The target is a retroviral aspartyl protease.

Target sequence: MGLFEVQVGVGRMGTDETATIGALVDTGAAHSVMPESLLKRLGLSPLEYRPYSIADGSEVEYGYGIARFSYEGREFPCPVIFGSEDQFLLGATTLQIFNLMVDPAEEKLVAKPLRARTI

Starting antibody Fv, with its heavy chain (HC) and light chain (LC) each numbered sequentially: VH: EVQLVESGGGLVQPGGSLRLSCAASGFTIIGPLMNWVRQAPGKGLEWVGEIRKYGSIITTHYAESVKGRFTISRDDSKNSLYLQMNSLKTEDTAVYYCARQGIVIRTRDRSYSPESPWGQGTTVTVSS VL: DIVMTQTPLSLSVTPGQPASISCKSSQSLVNGTGHDSLNWVLQKPGQSPQRLIYEASYRDSGVPDRFSGSGSGTDFTLKISRVEAEDVGVYYCMQDLRYYTFGQGTKLEIK

Predicted structure:
Amino acid sequence: MGLFEVQVGVGRMGTDETATIGALVDTGAAHSVMPESLLKRLGLSPLEYRPYSIADGSEVEYGYGIARFSYEGREFPCPVIFGSEDQFLLGATTLQIFNLMVDPAEEKLVAKPLRARTI
Amino acid sequence: EVQLVESGGGLVQPGGSLRLSCAASGFTIIGPLMNWVRQAPGKGLEWVGEIRKYGSIITTHYAESVKGRFTISRDDSKNSLYLQMNSLKTEDTAVYYCARQGIVIRTRDRSYSPESPWGQGTTVTVSS
Amino acid sequence: DIVMTQTPLSLSVTPGQPASISCKSSQSLVNGTGHDSLNWVLQKPGQSPQRLIYEASYRDSGVPDRFSGSGSGTDFTLKISRVEAEDVGVYYCMQDLRYYTFGQGTKLEIK
């Protein structure tokens, strides 16, 4: 179960058009997933297609690309999967790029402590 | 063109059950957050509950006043959502609306949000 | 839970005059994009509710520019610069940050 939703902005690099959407925080997903129709409406196109195995054993290709994500006044380019129309997932790579972690007790995203001495 | 139509309201006795339907047209209920809201006679709007599908995950949440008695479900093949109401009380007498929460798309100068429709409502009367 | 408080609960306004409705929330409505999850909804007599304003200050399509929303965080205001007869109804503020919560409603009448 993705346990909580956050509001994030999604858009194309080099534009200011941004969709504000509720996405389920899912640290078990590597990349964020957004509906293909939404991403294409924002002017994004896949950089490549990647095969995925789905529950019935069949293989489905999903587009892979880069979207501009915004959260709490910051914006970064993040990987995104062009997914099904009901997929609104905020994945682990996006959280890492934002330097955020999950606070499960408060069901929110919090800043991850930075440790320059460990890079 | 975007439309929600509720049905299934009627007169029911306390302790009884009723199932409301909400049929969507002009958009798919797959993706958006869908809500039930009610309005008792002469009163304000009261949220009843929500449903959203994230792929294979369906989330529902309910107002405390209906939790355990009401269940929201969906049938994607019929583009419809349902409110099953059990153990009805006279306090549940209301017009029941379904509503879609929209997304917001913005630039620095402009903002756009697709229609956030409400249905016309269906009346439930719980009375002896 | 987020509690929404509207004032006043009733307004009687001469046509052409301004009207102002206040809404306060028990906690900040700022969402993850830095915008307020605050909506203004109008229910005209005998009709279903319809959204007028989303994210505190943005008018829905077809809403006249005499309607304006303002405020941030916990304090919000809907203003009608010149009230017209068609503006009669009950105005609700509604948060959609976490579920929906409505204010008590403000009934606007023409005197």

All structures and effects described here are computed, not measured in experiments.

What happens if one mutant combines HC tyrosine 54 to methionine, HC arginine 108 to glutamine and LC arginine 98 to phenylalanine?

Result: It is predicted to bind worse than the starting design, which remains the running best. Originally, HC Tyr54 hydrogen-bonds to target Glu5 and rests against Leu24, HC Arg108 contacts target Asp16, and LC Arg98 forms a salt bridge with target Glu107. The mutant cannot be placed reliably on the target. Lost polar contacts may matter, but no edit can be singled out.

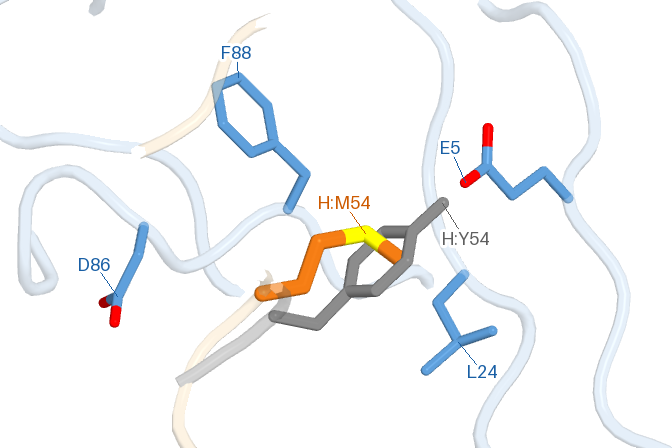
HC tyrosine 54 (gray) to methionine (orange), with target Glu5, Leu24, Asp86 and Phe88 (blue). Each close-up shows one of several predicted models, with close polar atoms joined by dashes; a bond that most other predictions lack is treated as absent in the text.

How does LC glycine 32 to tyrosine fare in CDR-L1?

Result: The edit is predicted to impair binding. The glycine makes a backbone-to-backbone hydrogen bond with target Glu72. The mutant has no dependable bound model, so poor accommodation of tyrosine's long ring is only an inference.

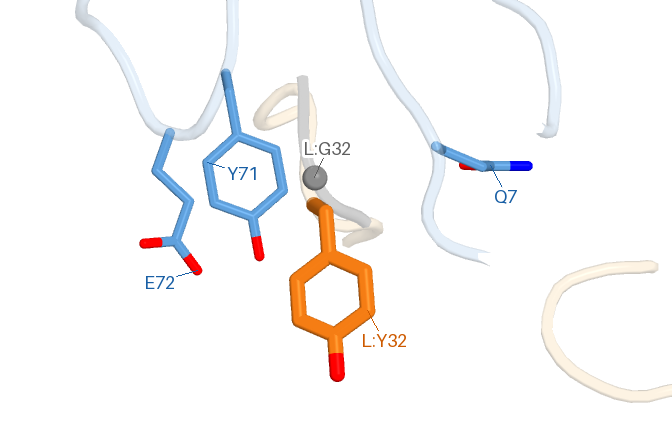
LC glycine 32 to tyrosine, with target Gln7, Tyr71 and Glu72.

What about HC arginine 106 to tyrosine, in CDR-H3?

Result: This is expected to reduce affinity. The arginine's backbone pairs with that of target Thr18, in a strand. Tyrosine could in principle do likewise, and its placement is uncertain, so the contacts leave the loss unexplained.

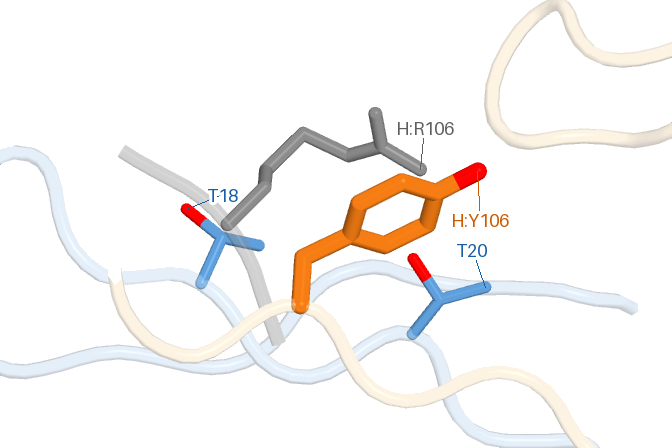
HC arginine 106 to tyrosine, with target Thr18 and Thr20.

Further along that loop, what does HC arginine 108 to serine do?

Result: Predicted binding is about the same, and the edit is not kept. The backbone hydrogen bond to target Asp16 persists, while another hydrogen bond replaces arginine's packing against that residue. A long, positive side chain therefore seems dispensable here.

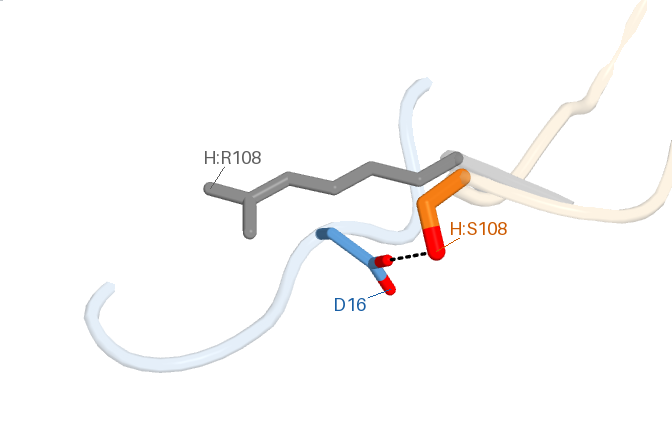
HC arginine 108 to serine, with target Asp16.

Back in CDR-L1, what follows from LC threonine 33 to tyrosine?

Result: The mutant is predicted to bind worse. Threonine nestles against target Val8 and Thr20, whereas tyrosine yields no trustworthy arrangement. This spot against the target's strands may be too tight for a large ring.

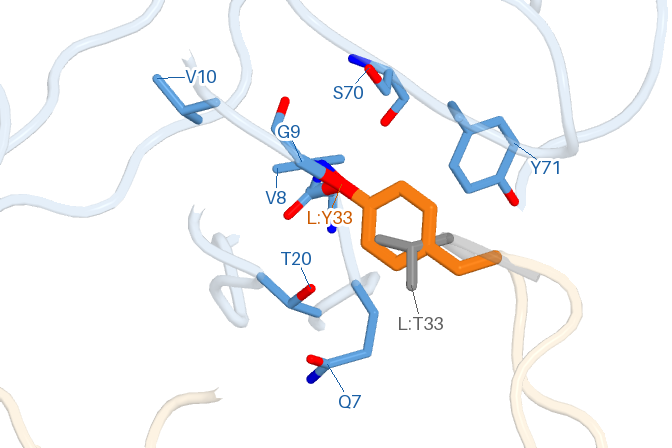
LC threonine 33 to tyrosine, with target Val8, Gly9, Thr20 and their neighbours.

Suppose a mutant carries HC arginine 52 to phenylalanine, HC glycine 55 to arginine and HC isoleucine 105 to methionine. What then?

Result: Together they are predicted to impair binding. Beforehand, HC Arg52 forms a salt bridge with target Glu5, the HC Gly55 backbone hydrogen-bonds to target Asp86, and HC Ile105 touches target Glu17 and Ala19. The new contacts are unresolved, as is each edit's share of the loss.

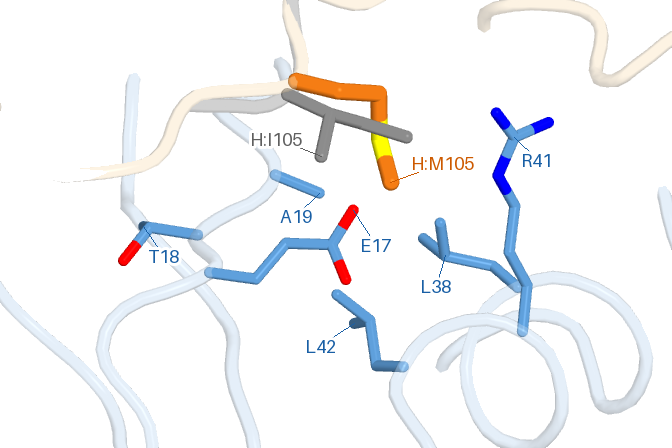
HC isoleucine 105 to methionine, with target Glu17, Ala19, Leu38, Arg41 and Leu42.

What does HC arginine 52 to valine do by itself, in CDR-H2?

Result: It is expected to reduce affinity. Besides pairing with target Glu5, arginine hydrogen-bonds to the target's Gly22 backbone and leans on its Phe88. Valine, short and uncharged, cannot supply either polar contact, which may be why no convincing complex emerges.

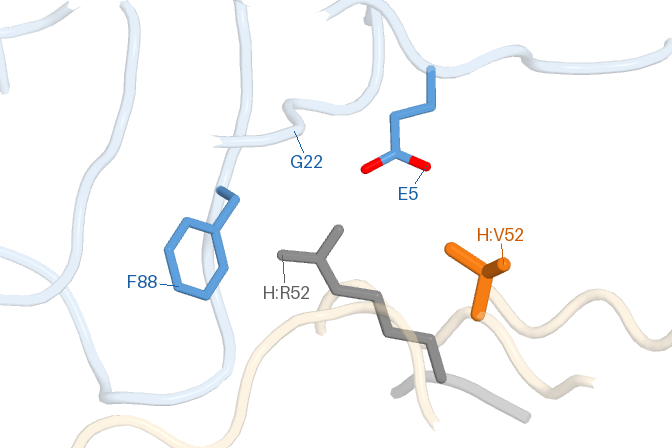
HC arginine 52 to valine, with target Glu5, Gly22 and Phe88.

How do HC valine 104 to leucine, HC arginine 106 to glycine and LC glycine 32 to tyrosine behave together?

Result: This mutant is predicted to bind worse. The original residues bond backbone to backbone with target Thr20, Thr18 and Glu72, respectively, and their replacements cannot be located with confidence. The LC edit is unfavorable alone, so little can be concluded about the other two.

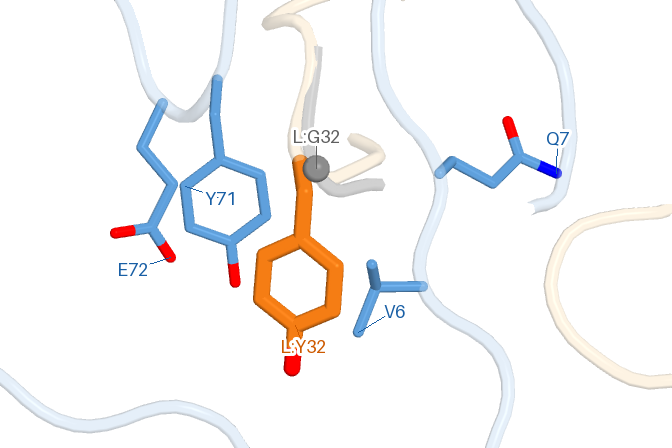
LC glycine 32 to tyrosine, with target Val6, Gln7, Tyr71 and Glu72.

And HC arginine 52 to leucine?

Result: Leucine is predicted to impair binding, with no well-defined bound position. It reaches further than valine, yet is equally unable to replace arginine's bonds to target Glu5 and Gly22.

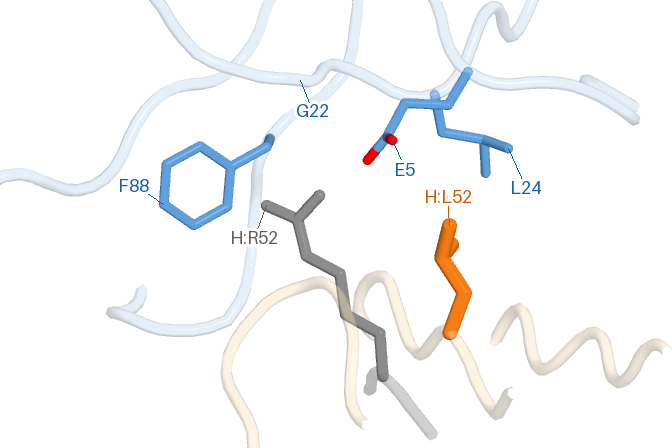
HC arginine 52 to leucine, with target Glu5, Gly22, Leu24 and Phe88.

In CDR-H3, what is the effect of HC threonine 107 to glutamate?

Result: The edit is expected to reduce affinity. Threonine lies against target Asp16 and Glu17, both acidic. Repulsion of the added negative charge is a plausible cause, although the mutant's geometry is uncertain.

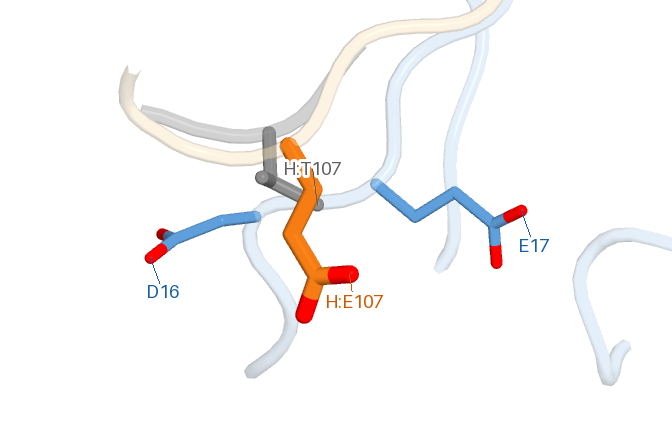
HC threonine 107 to glutamate, with target Asp16 and Glu17.

How does HC arginine 52 to phenylalanine fare alone?

Result: The mutant is predicted to bind worse, so the starting design is still the running best. A ring might pack against target Phe88, but no reliable model shows this. All three hydrophobic replacements suggest that arginine's polar bonds to target Glu5 and Gly22 matter.

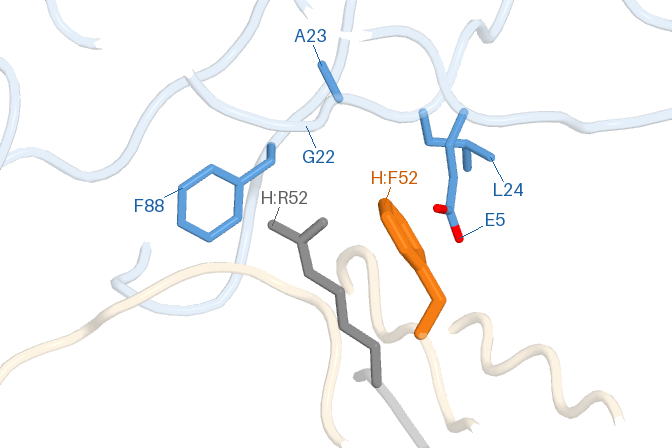
HC arginine 52 to phenylalanine, with target Glu5, Gly22, Leu24 and Phe88.

What happens with HC isoleucine 105 to phenylalanine, in CDR-H3?

Result: This edit is predicted to improve binding greatly, and the mutant becomes the running best. Isoleucine touches target Glu17 and Ala19. Phenylalanine gives up Glu17, keeps Ala19 and reaches Leu38, Arg41 and Leu42 on a target helix. The larger ring probably covers a mostly hydrophobic patch between strand and helix that isoleucine leaves open.

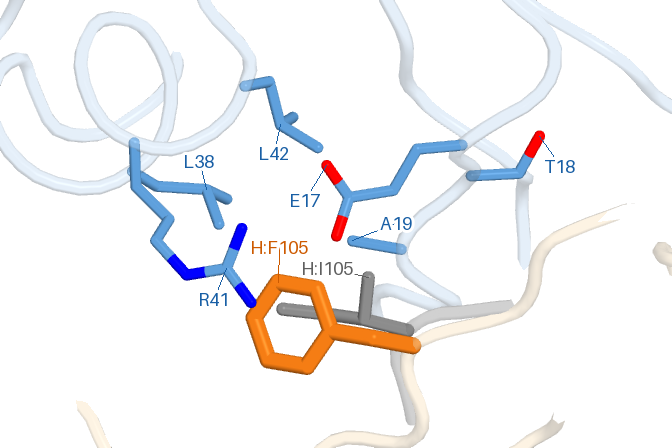
HC isoleucine 105 to phenylalanine, with target Glu17, Ala19, Leu38, Arg41 and Leu42.

With HC Phe105 in place, what does HC proline 32 to alanine do in CDR-H1?

Result: It is expected to enhance affinity and joins the running best. Neither residue makes lasting contact with the target, and a hydrogen bond from HC Tyr112 to target Glu17 disappears, so the contacts do not explain the gain. Removing proline's backbone constraint may let the loop settle differently.

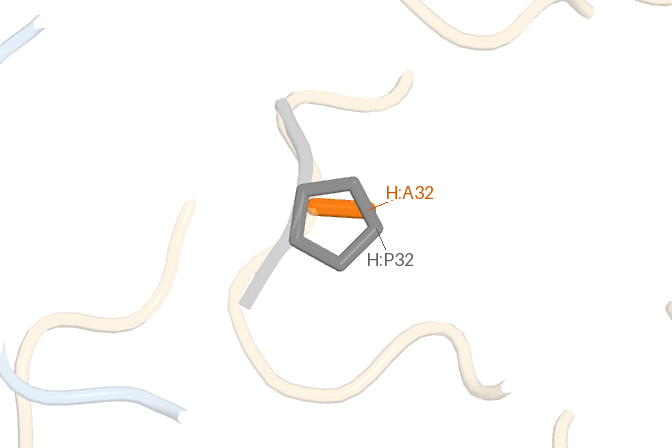
HC proline 32 to alanine, with no target residue near enough to draw.

On this background, what about HC isoleucine 57 to threonine, in CDR-H2?

Result: Predicted affinity is essentially unchanged, and isoleucine stays. Both side chains rest on target Leu24, so a smaller, more polar branched residue apparently serves as well.

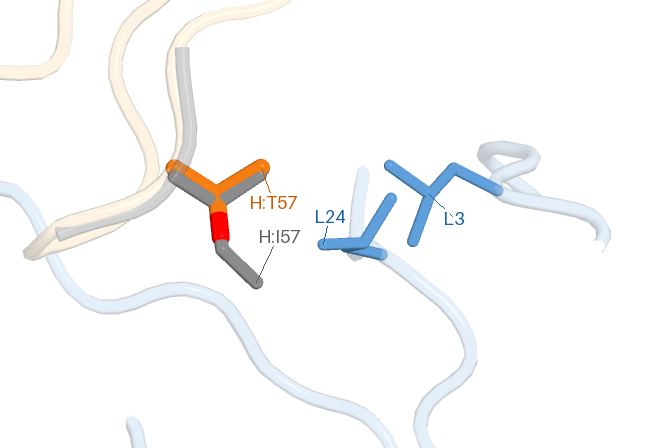
HC isoleucine 57 to threonine, with target Leu3 and Leu24.

What comes of LC glycine 32 to histidine?

Result: The mutant is predicted to bind about as well as the running best, which keeps glycine. Histidine preserves the backbone bond to target Glu72, packs against target Val6, Gln7 and Tyr71, and hydrogen-bonds to the Gln7 backbone. Meanwhile, LC Thr33 loses touch with target Thr20, and LC Arg98 loses its salt bridge to target Glu107. Gains and losses may cancel.

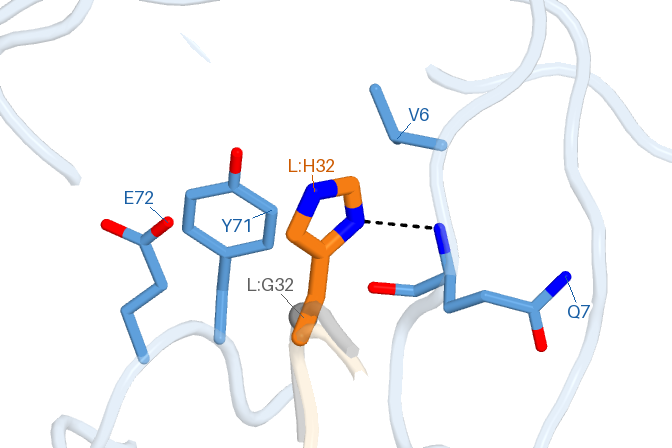
LC glycine 32 to histidine, with target Val6, Gln7, Tyr71 and Glu72.

What if HC isoleucine 30 to tyrosine accompanies LC glycine 32 to tyrosine and LC threonine 33 to tyrosine?

Result: The combination is predicted to bind far worse and is dropped. In the running best, HC Ile30 lies against target Glu85 and Asp86, while the LC pair contacts target Glu72, Val8 and Thr20. The mutant gives no credible bound structure. Both LC edits are unfavorable separately, and the HC edit's part is unknown.

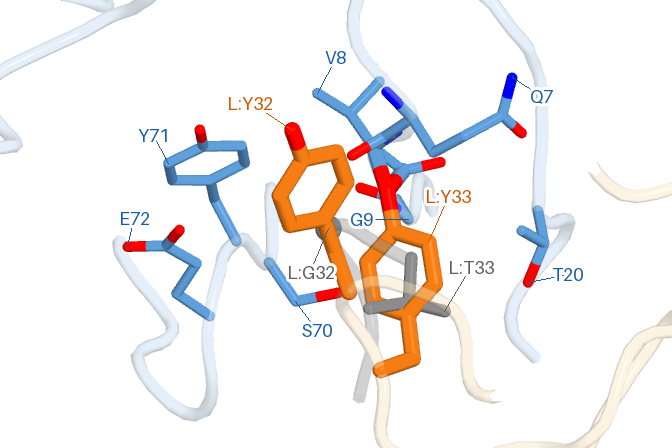
LC threonine 33 to tyrosine and LC glycine 32 to tyrosine, with target Gln7, Val8, Thr20, Tyr71 and Glu72.

How does a mutant with HC isoleucine 30 to valine, HC arginine 108 to tyrosine and HC proline 114 to glutamate compare?

Result: It is predicted to bind far better and becomes the running best. HC Val30 retains the packing against target Glu85 and Asp86. HC Tyr108 keeps the backbone hydrogen bond to target Asp16 but forfeits the salt bridge that arginine makes there in the previous running best. HC position 114, in CDR-H3, has no persistent target contact before or after. These contacts do not account for the gain, and no single edit can take the credit.

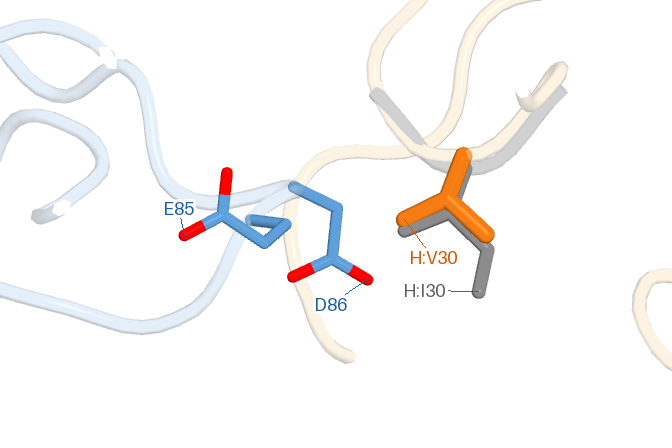
HC isoleucine 30 to valine, with target Glu85 and Asp86.

This mutant is the best overall and is predicted to bind far better than the start, with a confidently modelled interface. It carries HC Val30, Ala32, Phe105, Tyr108 and Glu114, and its LC is unchanged.

Final sequences: VH: EVQLVESGGGLVQPGGSLRLSCAASGFTIVGALMNWVRQAPGKGLEWVGEIRKYGSIITTHYAESVKGRFTISRDDSKNSLYLQMNSLKTEDTAVYYCARQGIVFRTYDRSYSEESPWGQGTTVTVSS VL: DIVMTQTPLSLSVTPGQPASISCKSSQSLVNGTGHDSLNWVLQKPGQSPQRLIYEASYRDSGVPDRFSGSGSGTDFTLKISRVEAEDVGVYYCMQDLRYYTFGQGTKLEIK

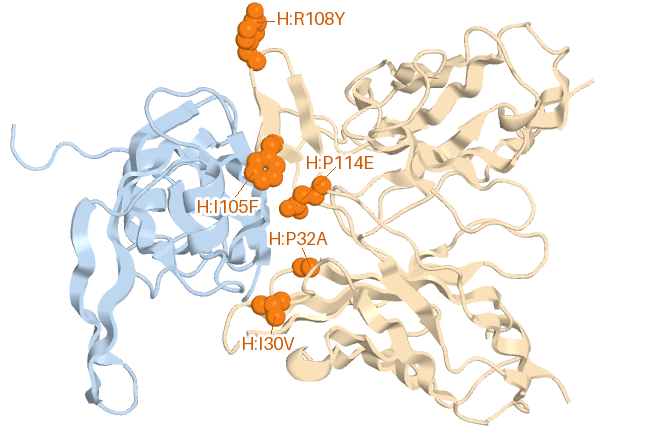
The final complex, with the target pale blue, the binder pale orange and side chains that differ from the start as orange spheres.

So what does this target want from a binder? The predictions favor a CDR-H3 whose backbone at HC 104, 106 and 108 bonds to target Thr20, Thr18 and Asp16, with phenylalanine at HC 105 reaching the target helix around Leu38 and Leu42. In CDR-H2, they favor a positive HC Arg52 facing target Glu5, accompanied by the hydrogen-bonding ring of HC Tyr54 and by HC Gly55 at target Asp86. Alanine is preferred to proline at HC 32, while HC Val30, Tyr108 and Glu114 are supported only as a set. Compact LC Gly32 and Thr33 complete the interface, though histidine is tolerated at LC 32, as are threonine at HC 57 and serine at HC 108.

The predictions disfavor hydrophobic replacements for HC Arg52, glutamate at HC 107 beside the target's acidic loop, and tyrosine at HC 106, LC 32 or LC 33.